The starting design was a helical minibinder of 91 residues, modelled against the lipooligosaccharide biosynthesis protein LpsA from Pseudomonadota. Nothing was measured in a laboratory: every structure was predicted, and every outcome was judged by a computed score for the interface.

Target sequence: MLKNYVISLAHHSKRQSHIQQEFAKQHIPFTFFSAVTPDKNTQVAQRLAIDITKSVSSDTEIACFLSHVSLWQRCLDENLDYIGIYEDDIFLGQQFELLIRQTDVLQSQAIDILKLEKVSPRVHLAHPIVLPQSKRTIYELKSRHLGGAGYLLSHRACQYLLQYIRNLPQLEAVDVMLFDVGKYPKALPVYQLVPAIVIQEHHLLPQVALASSLQATRSQEIKRPLTGLQKIKREVLRATRPLYMTNITFE

Starting binder sequence: SRLGPEDFRKVLESMDEEDAKSFLKMLGMEEDTSVDDLSDEEIEKNFDQVMYALYAEGGDEILKKMAEKEGEEILIKFLEALKEYAEKIQQ

Structure prediction before any mutation:
């Protein structure tokens, strides 16, 4: 059994109405989860047996983290096979229903952690698993792909991740601990859906895309001469990127 | 995608044997380890370490530490071999 939960503040009526429309278009049931607020951080952390004094994050970021972890625990408490976890500012892609109704395929392929969201344009992906009833492929995520606005966890993943974060010497943003796979290696593979089927609103807006393009252009202006090692690194990156990195799209 | 652990093995095989052994030692293998001594799991681990140093945020510090400890010359030789391999397979 799979259940979908959307993290939202109770008073965010426009965002909640948007989510109701997005999930209704896809014919997929969901439940709102009331986002943890910073004044509840200590109480929620104690209930989840998580030491938030280890966190380097702001109180608001800790609240976001605890909202996600509370849903990992809910997957166990409700004895779900899978939980879908979403933030309230997303759009759902084409044929979302076909993906969500295939939990038997996900289980047979041992897909425990599946990122549904596009944030970055390029990541390293390996070991494709084609979904024959959709236009999508599942890959192992081999490089950093941040963002926590849409992902699926199996029951096994929720058990594993709760213990994983309790054993970390330091805590930070939940999407970093989940999806910076190089910095936070896991015993369970992290997977990426391609094309992605979840995207946050600000990644669809032309103003965000333009601002990112201008910032990327300015950040390429390097004033220092390159060393021999830096020159060869730059050349290797140029030569290997088309072979190593995959462009992620949203549909 | 089109560059994976078996390509890393081929890059090491293209190098002078002693240079490849020195590079593998730089990655944490035992002294005098040859490419032929590596399991598929060890090749994948070493490939992932190299690509992490190249692509990850903070990877420049990893590369600098490798160059300072084990010798910049060996690191540059490997990176040149990787570049040449990558260019060749795209032709």
């Amino acid at each position: 059994m799979l259940k979908n939960y959307v993290i939202s503040l109770a008073h965010h009526s426009k965002r909640q109405s948007h989510i109701q429309q997005e999930f209704a278009k896809q014919h997929i049931p969901f439940t709102f989860f009331s986002a943890v607020t910073p004044d509840k951080n200590t109480q929620v952390a104690q209930r989840l047996a998580i030491d938030i004094t280890k966190s380097v994050s702001s109180d608001t970021e800790i609240a976001c983290f605890l909202s996600h972890v509370s849903l990992w625990q809910r997957c166990l408490d409700e004895n779900l096979d899978y939980i879908g976890i979403y933030e309230d500012d997303i759009f759902l892609g084409q044929q979302f229903e076909l993906l969500i109704r295939q939990t038997d395929v996900l289980q047979s392929q041992a897909i425990d952690i599946l990122k549904l969201e596009k944030v970055s344009p390029r990541v390293h992906l390996a070991h494709p698993i084609v979904l024959p009833q959709s236009k999508r492929t599942i890959y192992e995520l081999k490089s950093r792909h941040l963002g926590g606005a849409g992902y699926l966890l199996s029951h096994r993943a929720c058990q594993y991740l709760l213990q994983y974060i309790r054993n970390l010497p330091q805590l930070e943003a939940v999407d970093v601990m989940l999806f910076d796979v190089g910095k936070y290696p896991k015993a369970l593979p992290v997977y990426q859906l391609v094309p992605a089927i979840v995207i946050q609103e600000h990644h669809l807006l032309p103003q965000v895309a333009l601002a990112s393009s201008l910032q990327a252009t300015r950040s390429q202006e390097i004033k220092r001469p390159l060393t021999g090692l830096q020159k060869i690194k730059r050349e290797v990156l140029r030569a290997t990127r088309p072979l190593y990195m995959t462009n992620i799209t949203f549909e | 995608s089109r560059l994976g652990p078996e390509d890393f093995r081929k890059v090491l095989e293209s190098m002078d044997e002693e240079d490849a052994k020195s590079f593998l030692k730089m990655l944490g293998m035992e002294e005098d380890t040859s490419v032929d001594d590596l399991s598929d799991e060890e090749i994948e681990k070493n490939f992932d370490q190299v690509m992490y140093a190249l692509y990850a945020e903070g990877g420049d510090e990893i590369l600098k530490k490798m160059a300072e400890k084990e010798g910049e010359e060996i690191l540059i030789k490997f990176l040149e071999a990787l570049k040449e391999y990558a260019e060749k397979i795209q032709q």

The binder sat along a helical stretch of the target running from Gly228 to Tyr244. Its fifth helix laid Leu75, Ile76, Leu79, Leu82, Ala86 and Ile89 against a largely nonpolar strip of that stretch, while Phe47, Met51 and Tyr55 of its third helix gathered around the target's Tyr244. Its N-terminal loop made a backbone hydrogen bond to the target's Leu243. Salt bridges completed the interface, joining binder Glu44 and Asp48 to target Lys142, binder Glu57 to target Arg144, binder Asp60 to target Lys233, and binder Lys83 to target Glu235. Each new design was made from the best one so far, here called the template.

The first design combined Glu44Lys with Glu87Leu and scored about level with the template. In the third helix, the salt bridge to the target's Lys142 gave way to a close approach of two positive charges. In the fifth, Leu87 settled against the target's Ala239, which the glutamate had only grazed, and elsewhere binder Ser1 gained a hydrogen bond to the backbone of target Leu243. A penalty and a benefit may have cancelled, or both may have been small. Neither edit was kept.

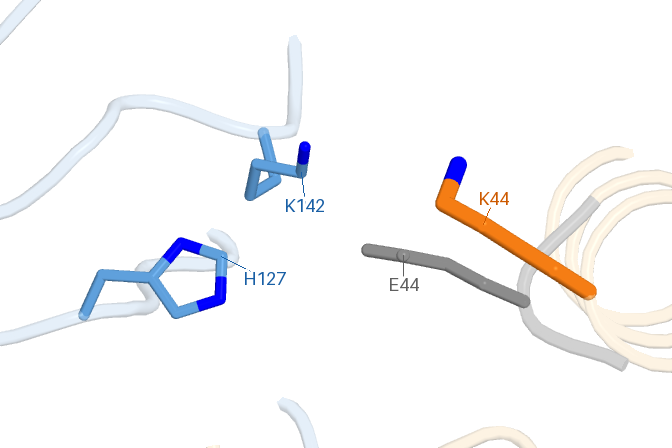
Glu44Lys near the target's His127 and Lys142, with the old side chain in gray, the new one in orange and target residues in blue. Here and below, any dashes link polar atoms that lie close in one sampled model; the text counts only contacts that most of the models share.

Lys77Arg, in the fifth helix, brought a predicted gain and became the template. Neither side chain held a lasting contact with the target, so the contacts do not explain the result. Arginine keeps the positive charge but spreads it over a broader group with more hydrogen bond donors, and any benefit may have arisen within the binder.

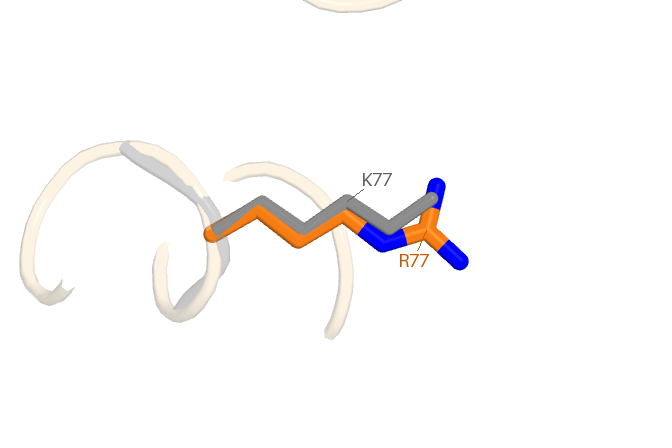
Lys77Arg, with no target residue near enough to be drawn.

The next design, Arg2Phe in the N-terminal loop, scored below the template and was set aside. Arg2 had rested against the target's Leu243 and shared a backbone hydrogen bond with it, whereas Phe2 lay against the target's Thr246. Phenylalanine has the same backbone groups, so the missing bond suggests that the ring drew the loop into a less favorable position.

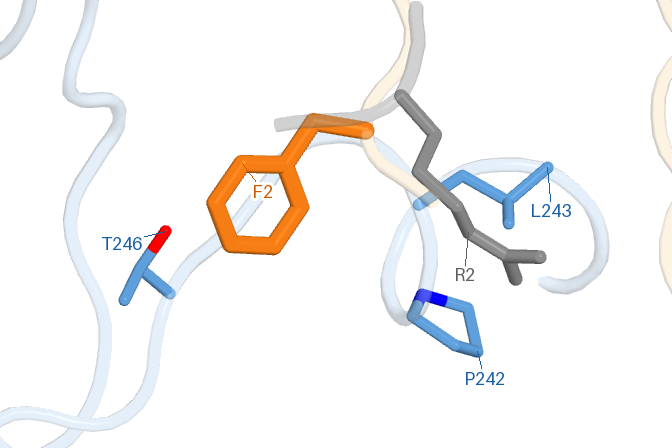
Arg2Phe with the target's Pro242, Leu243 and Thr246.

One residue along, Leu3Glu left the prediction essentially unchanged. Leu3 had touched the target's Thr240, Leu243 and Tyr244 and bonded to the backbone of Leu243, while the charged Glu3 found no regular partner. Binder Arg2 also lost its backbone bond, and binder Tyr55 and Ala86 lost some packing. In exchange, binder Asp7 gained a hydrogen bond and packing with target Tyr244, and binder Met51 reached target His124. This rearrangement may have offset the losses. The template retained Leu3.

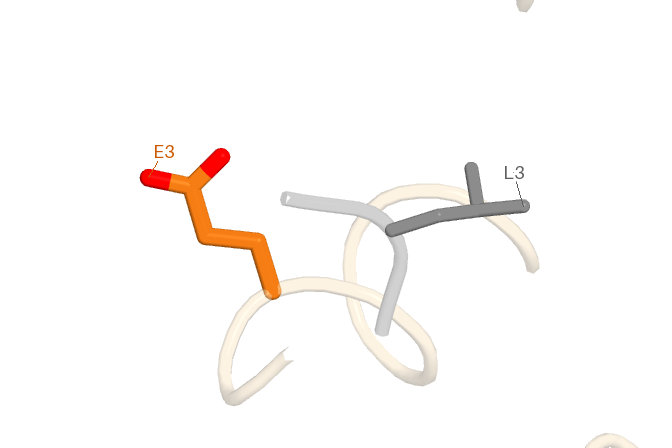
Leu3Glu, with the old binder laid onto the new pose and no target residue within drawing range.

Leu79Gln, in the fifth helix, produced a large predicted loss and was dropped. The leucine had lain against the target's Ile232 and Val236, and with glutamine the binder could no longer be placed reliably. The two side chains are similar in size, so polarity was the likely cause: an amide pressed against hydrocarbon gives up water without finding hydrogen bond partners in return.

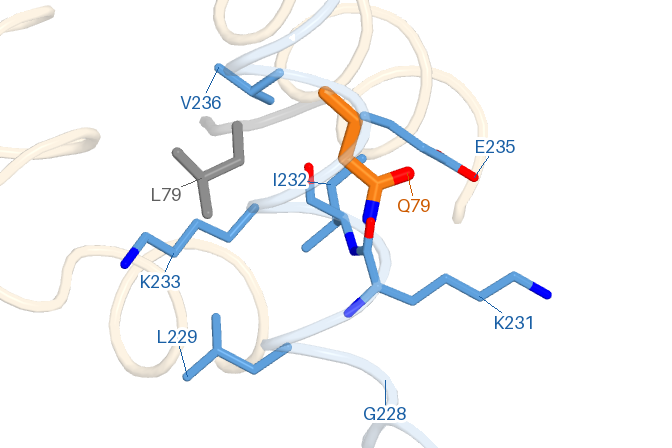
Leu79Gln laid onto the earlier design's pose, among target residues including Leu229, Ile232, Glu235 and Val236.

A design carrying both Ser1Met and Ser22Glu came out behind in the prediction. Ser1 had leaned on the target's Tyr244, and the longer, nonpolar methionine lay on Leu243 instead. Position 22, in the second helix, had no settled contact with the target in either form. The visible change was at the N-terminus, but this design alone could not divide the loss between the edits, and both were discarded.

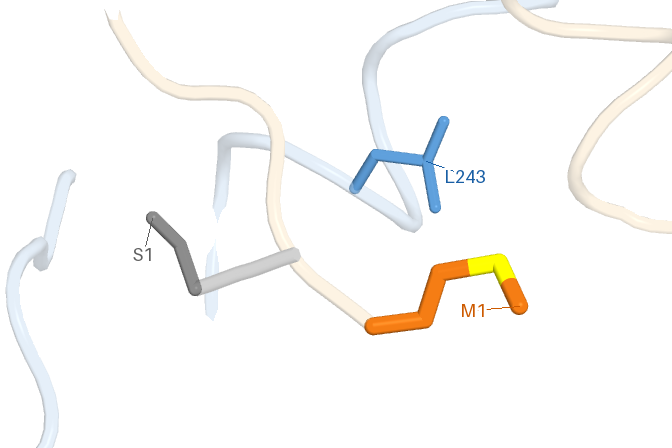
Ser1Met beside the target's Leu243, with the old binder laid onto the new pose.

Phe47Tyr together with Glu57Tyr scored far below the template, which stayed in place. Phe47 had packed against the target's Tyr244, and Glu57, in the loop after the third helix, had paired with the target's Arg144. The variant had no dependable pose from which to read new contacts. Adding a hydroxyl to a packed ring and removing the arginine's charged partner were both plausible costs.

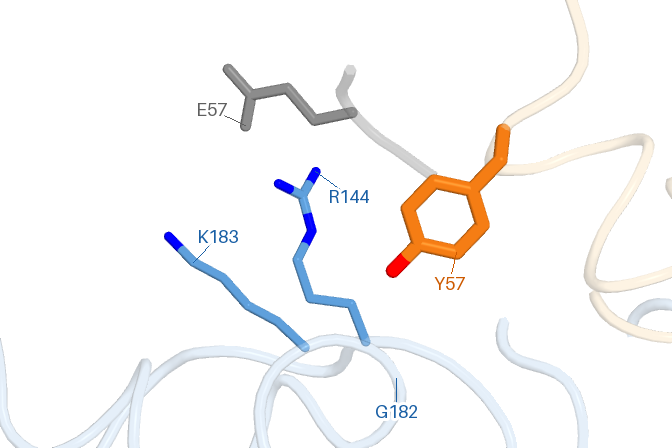
Glu57Tyr laid onto the earlier design's pose, with the target's Arg144, Gly182 and Lys183.

The pairing of Leu54Val and Glu57Phe was predicted to bind much more weakly and was not carried forward. Again the binder's placement was uncertain. Valine is shorter than leucine and less suited to a helix, so it may have served the contact with the target's Val236 poorly, while phenylalanine could not form a salt bridge to the target's Arg144. The loss of Glu57 was common to this design and the previous one, although neither isolated it.

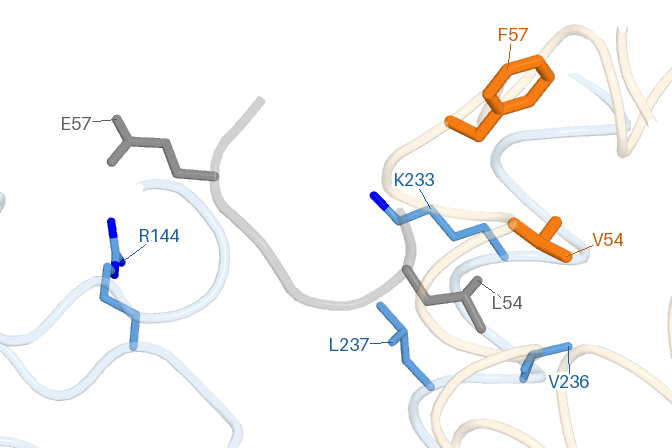
Leu54Val and Glu57Phe laid onto the earlier design's pose, with the target's Arg144, Lys233, Val236 and Leu237.

Two charge reversals, Lys65Glu and Glu80Lys, gave a design that was superior by the score, and both joined Arg77 in the template. Position 65, in the fourth helix, had no regular target partner before or after. Position 80, in the fifth, lay against the target's Ile232 as either glutamate or lysine, both of which offer methylene groups beneath a charged tip. The contacts revealed no reason for the gain, and neither edit could be credited alone.

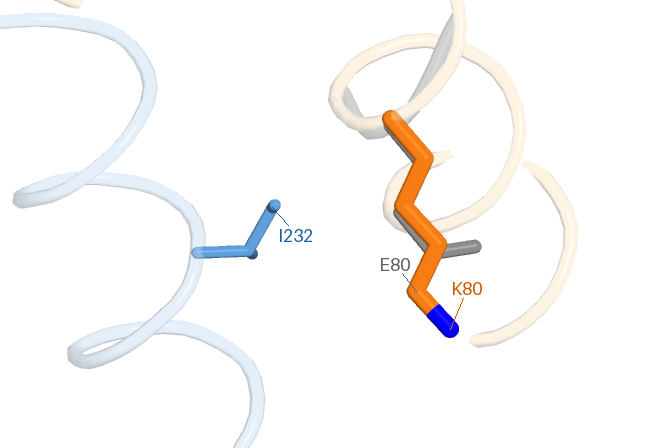
Glu80Lys next to the target's Ile232.

Glu30Pro made no appreciable difference to the score and was not adopted. This loop position did not engage the target with either residue. Proline restricts the backbone, and the loop apparently accepted both that restriction and the loss of a charge.

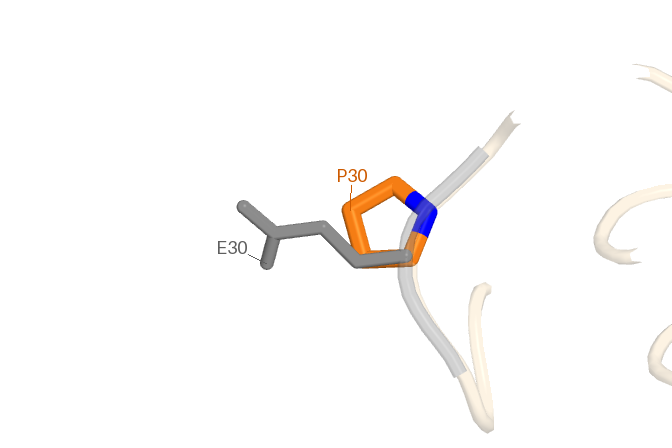
Glu30Pro, with no target residue close enough to appear.

With Leu82Phe, in the fifth helix, the design was inferior by the score, so the leucine stayed. The ring met the same target residues, Val236 and Thr240, but the salt bridge between binder Glu44 and target Lys142 disappeared. One reading is that extra bulk in an already filled site shifted the binder enough to disturb another part of the interface.

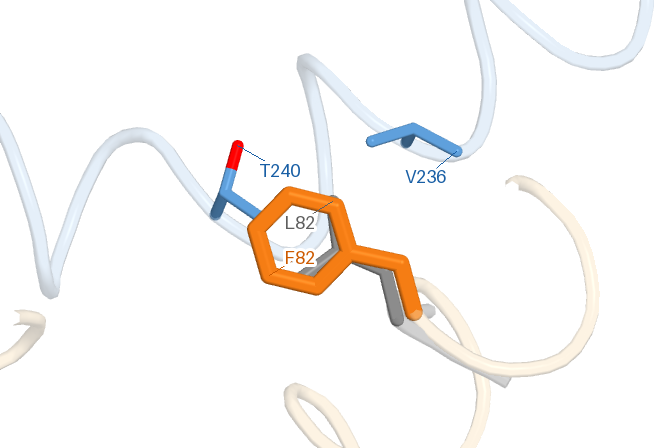
Leu82Phe against the target's Val236 and Thr240.

Asp60Lys, in the fourth helix, led to a predicted loss and was rejected. The aspartate had both packed against the target's Lys233 and formed a salt bridge with it, whereas the new lysine scarcely reached it. Replacing an attractive pair with like charges probably accounted for the decline.

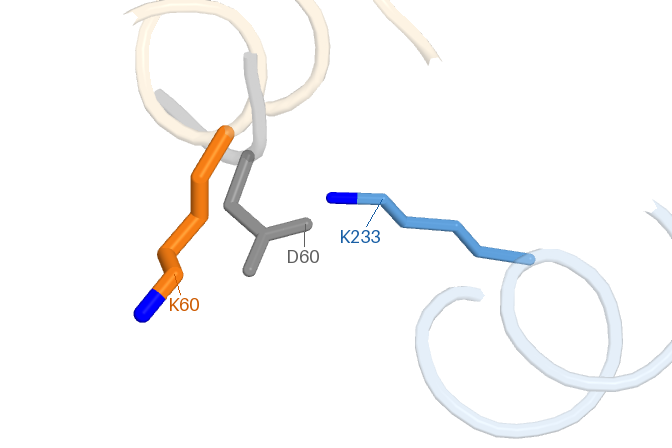
Asp60Lys and the target's Lys233.

Glu57Leu, made alone, came out far behind in the prediction, and the template kept its glutamate. The salt bridge to the target's Arg144 dwindled to a glancing contact, and binder Glu44 lost a hydrogen bond to target His127. Tyrosine, phenylalanine and leucine at position 57 had now all accompanied large losses. This single edit supported the inference that the site needed the carboxylate, and that uncharged bulk was no substitute.

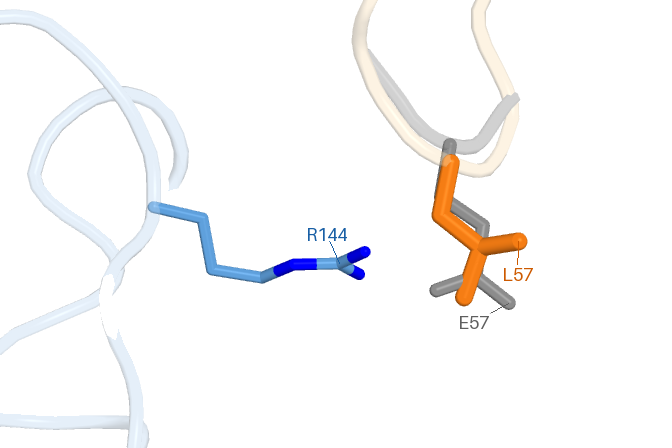
Glu57Leu beside the target's Arg144.

Ser1Met was then tried by itself and scored far below the template. As before, the first residue traded the target's Tyr244 for Leu243. Binder Leu3 also lost its packing on Tyr244, and a new hydrogen bond from binder Arg2 to target Thr246 evidently did not compensate. Methionine may therefore have caused the earlier loss alongside Ser22Glu, although that loss was smaller and arose on a different template. Ser1 was retained.

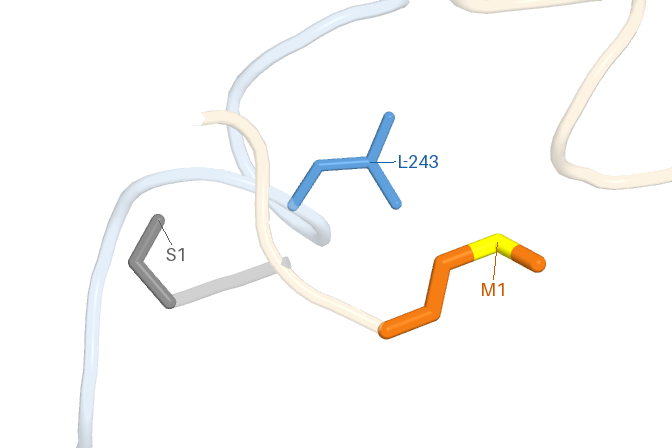
Ser1Met as a single edit near the target's Leu243, with the old binder laid onto the new pose.

Leu79Val finished roughly even with the template in the prediction and was not taken up. Valine preserved the contacts with the target's Ile232 and Val236, and binder Lys83 now touched Val236 as well, perhaps using room left by the smaller side chain. Set beside Leu79Gln, this suggested that nonpolar character mattered more at position 79 than exact shape.

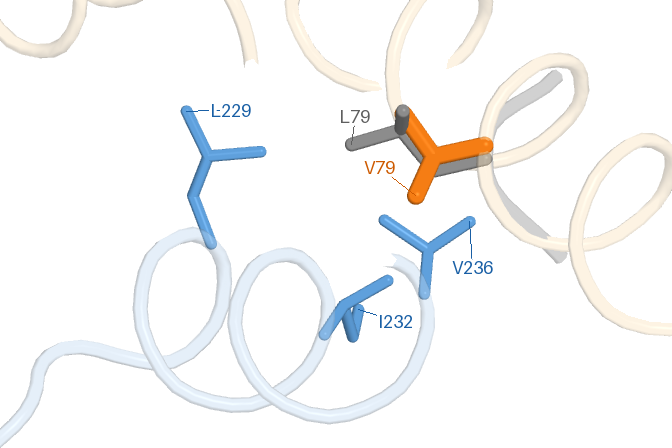
Leu79Val with the target's Leu229, Ile232 and Val236.

A turn further along the helix, Lys83Leu was predicted to bind more tightly and became the template. The lysine had lain against the target's Glu235 and formed a salt bridge with it. Leucine gave up the charge pair but kept the packing and extended it to the target's Ile232 and Val236. Some packing was lost elsewhere, between binder Asp60 and target Lys233 and between binder Ala86 and target Thr240. Covering more of the nonpolar strip apparently outweighed these costs, as can happen when a salt bridge competes with surrounding water.

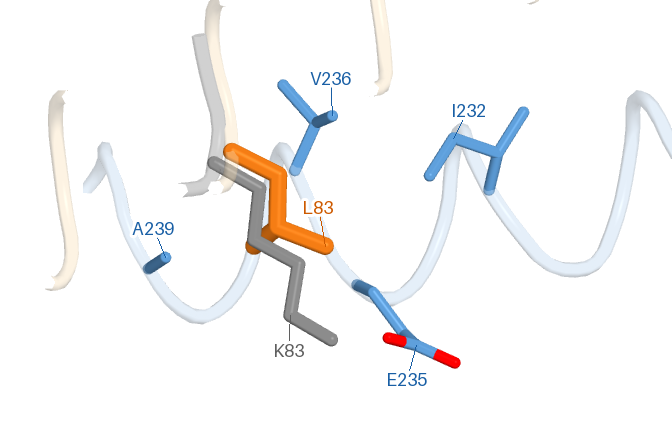
Lys83Leu among the target's Ile232, Glu235, Val236 and Ala239.

At the neighboring position, Glu84Lys brought neither a predicted gain nor a loss, and the template stood. Neither residue made a persistent contact with the target, consistent with a position where charge had little bearing on recognition.

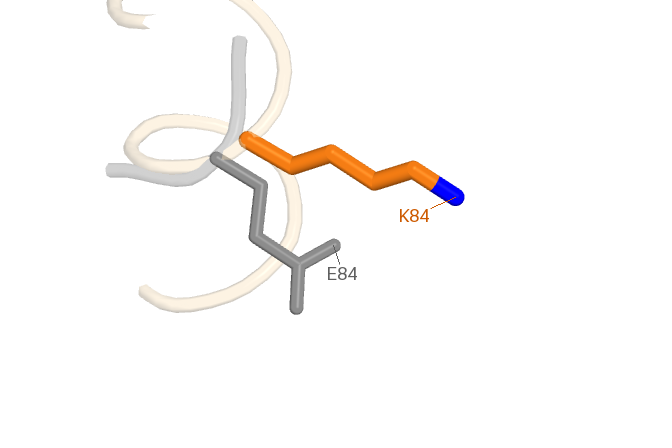
Glu84Lys, with no target residue near enough to be shown.

The best design overall carried Lys65Glu, Lys77Arg, Glu80Lys and Lys83Leu. It scored far above the starting design, and its interface was predicted with confidence.

Final binder sequence: SRLGPEDFRKVLESMDEEDAKSFLKMLGMEEDTSVDDLSDEEIEKNFDQVMYALYAEGGDEILKEMAEKEGEEILIRFLKALLEYAEKIQQ

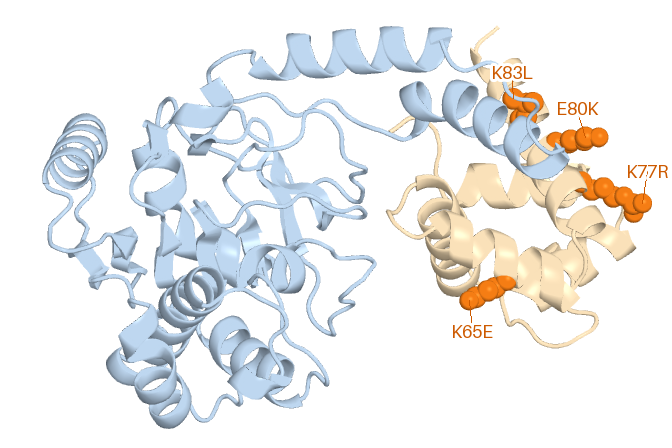
The whole final complex, with the target in pale blue, the binder in pale orange and the side chains that differ from the start as orange spheres.

Against this target, the predictions favored a binder that covered the strip around Ile232, Val236 and Thr240 with aliphatic side chains: leucine or valine at binder position 79, and leucine at 82 and 83. They also favored acidic partners for the target's basic residues, above all binder Glu57 for Arg144 and, next, binder Asp60 for Lys233. Not every salt bridge mattered equally, since the one from binder Lys83 was better exchanged for packing, and the one from binder Glu44 was lost without net cost in a paired edit. The cluster of binder Phe47, Met51 and Tyr55 around the target's Tyr244 persisted in the final design, though none of its members was edited alone. At the N-terminus, the predictions preferred Ser1 and Arg2 against the target's Tyr244 and Leu243, while position 3 tolerated glutamate. Binder Arg77 and the pair Glu65 and Lys80 were favored for reasons the contacts did not show.

The changes to avoid, by the same predictions, were a polar amide at binder position 79, an aromatic ring at 82, an uncharged bulky residue at 57, a positive charge at 60, and methionine at 1 or phenylalanine at 2.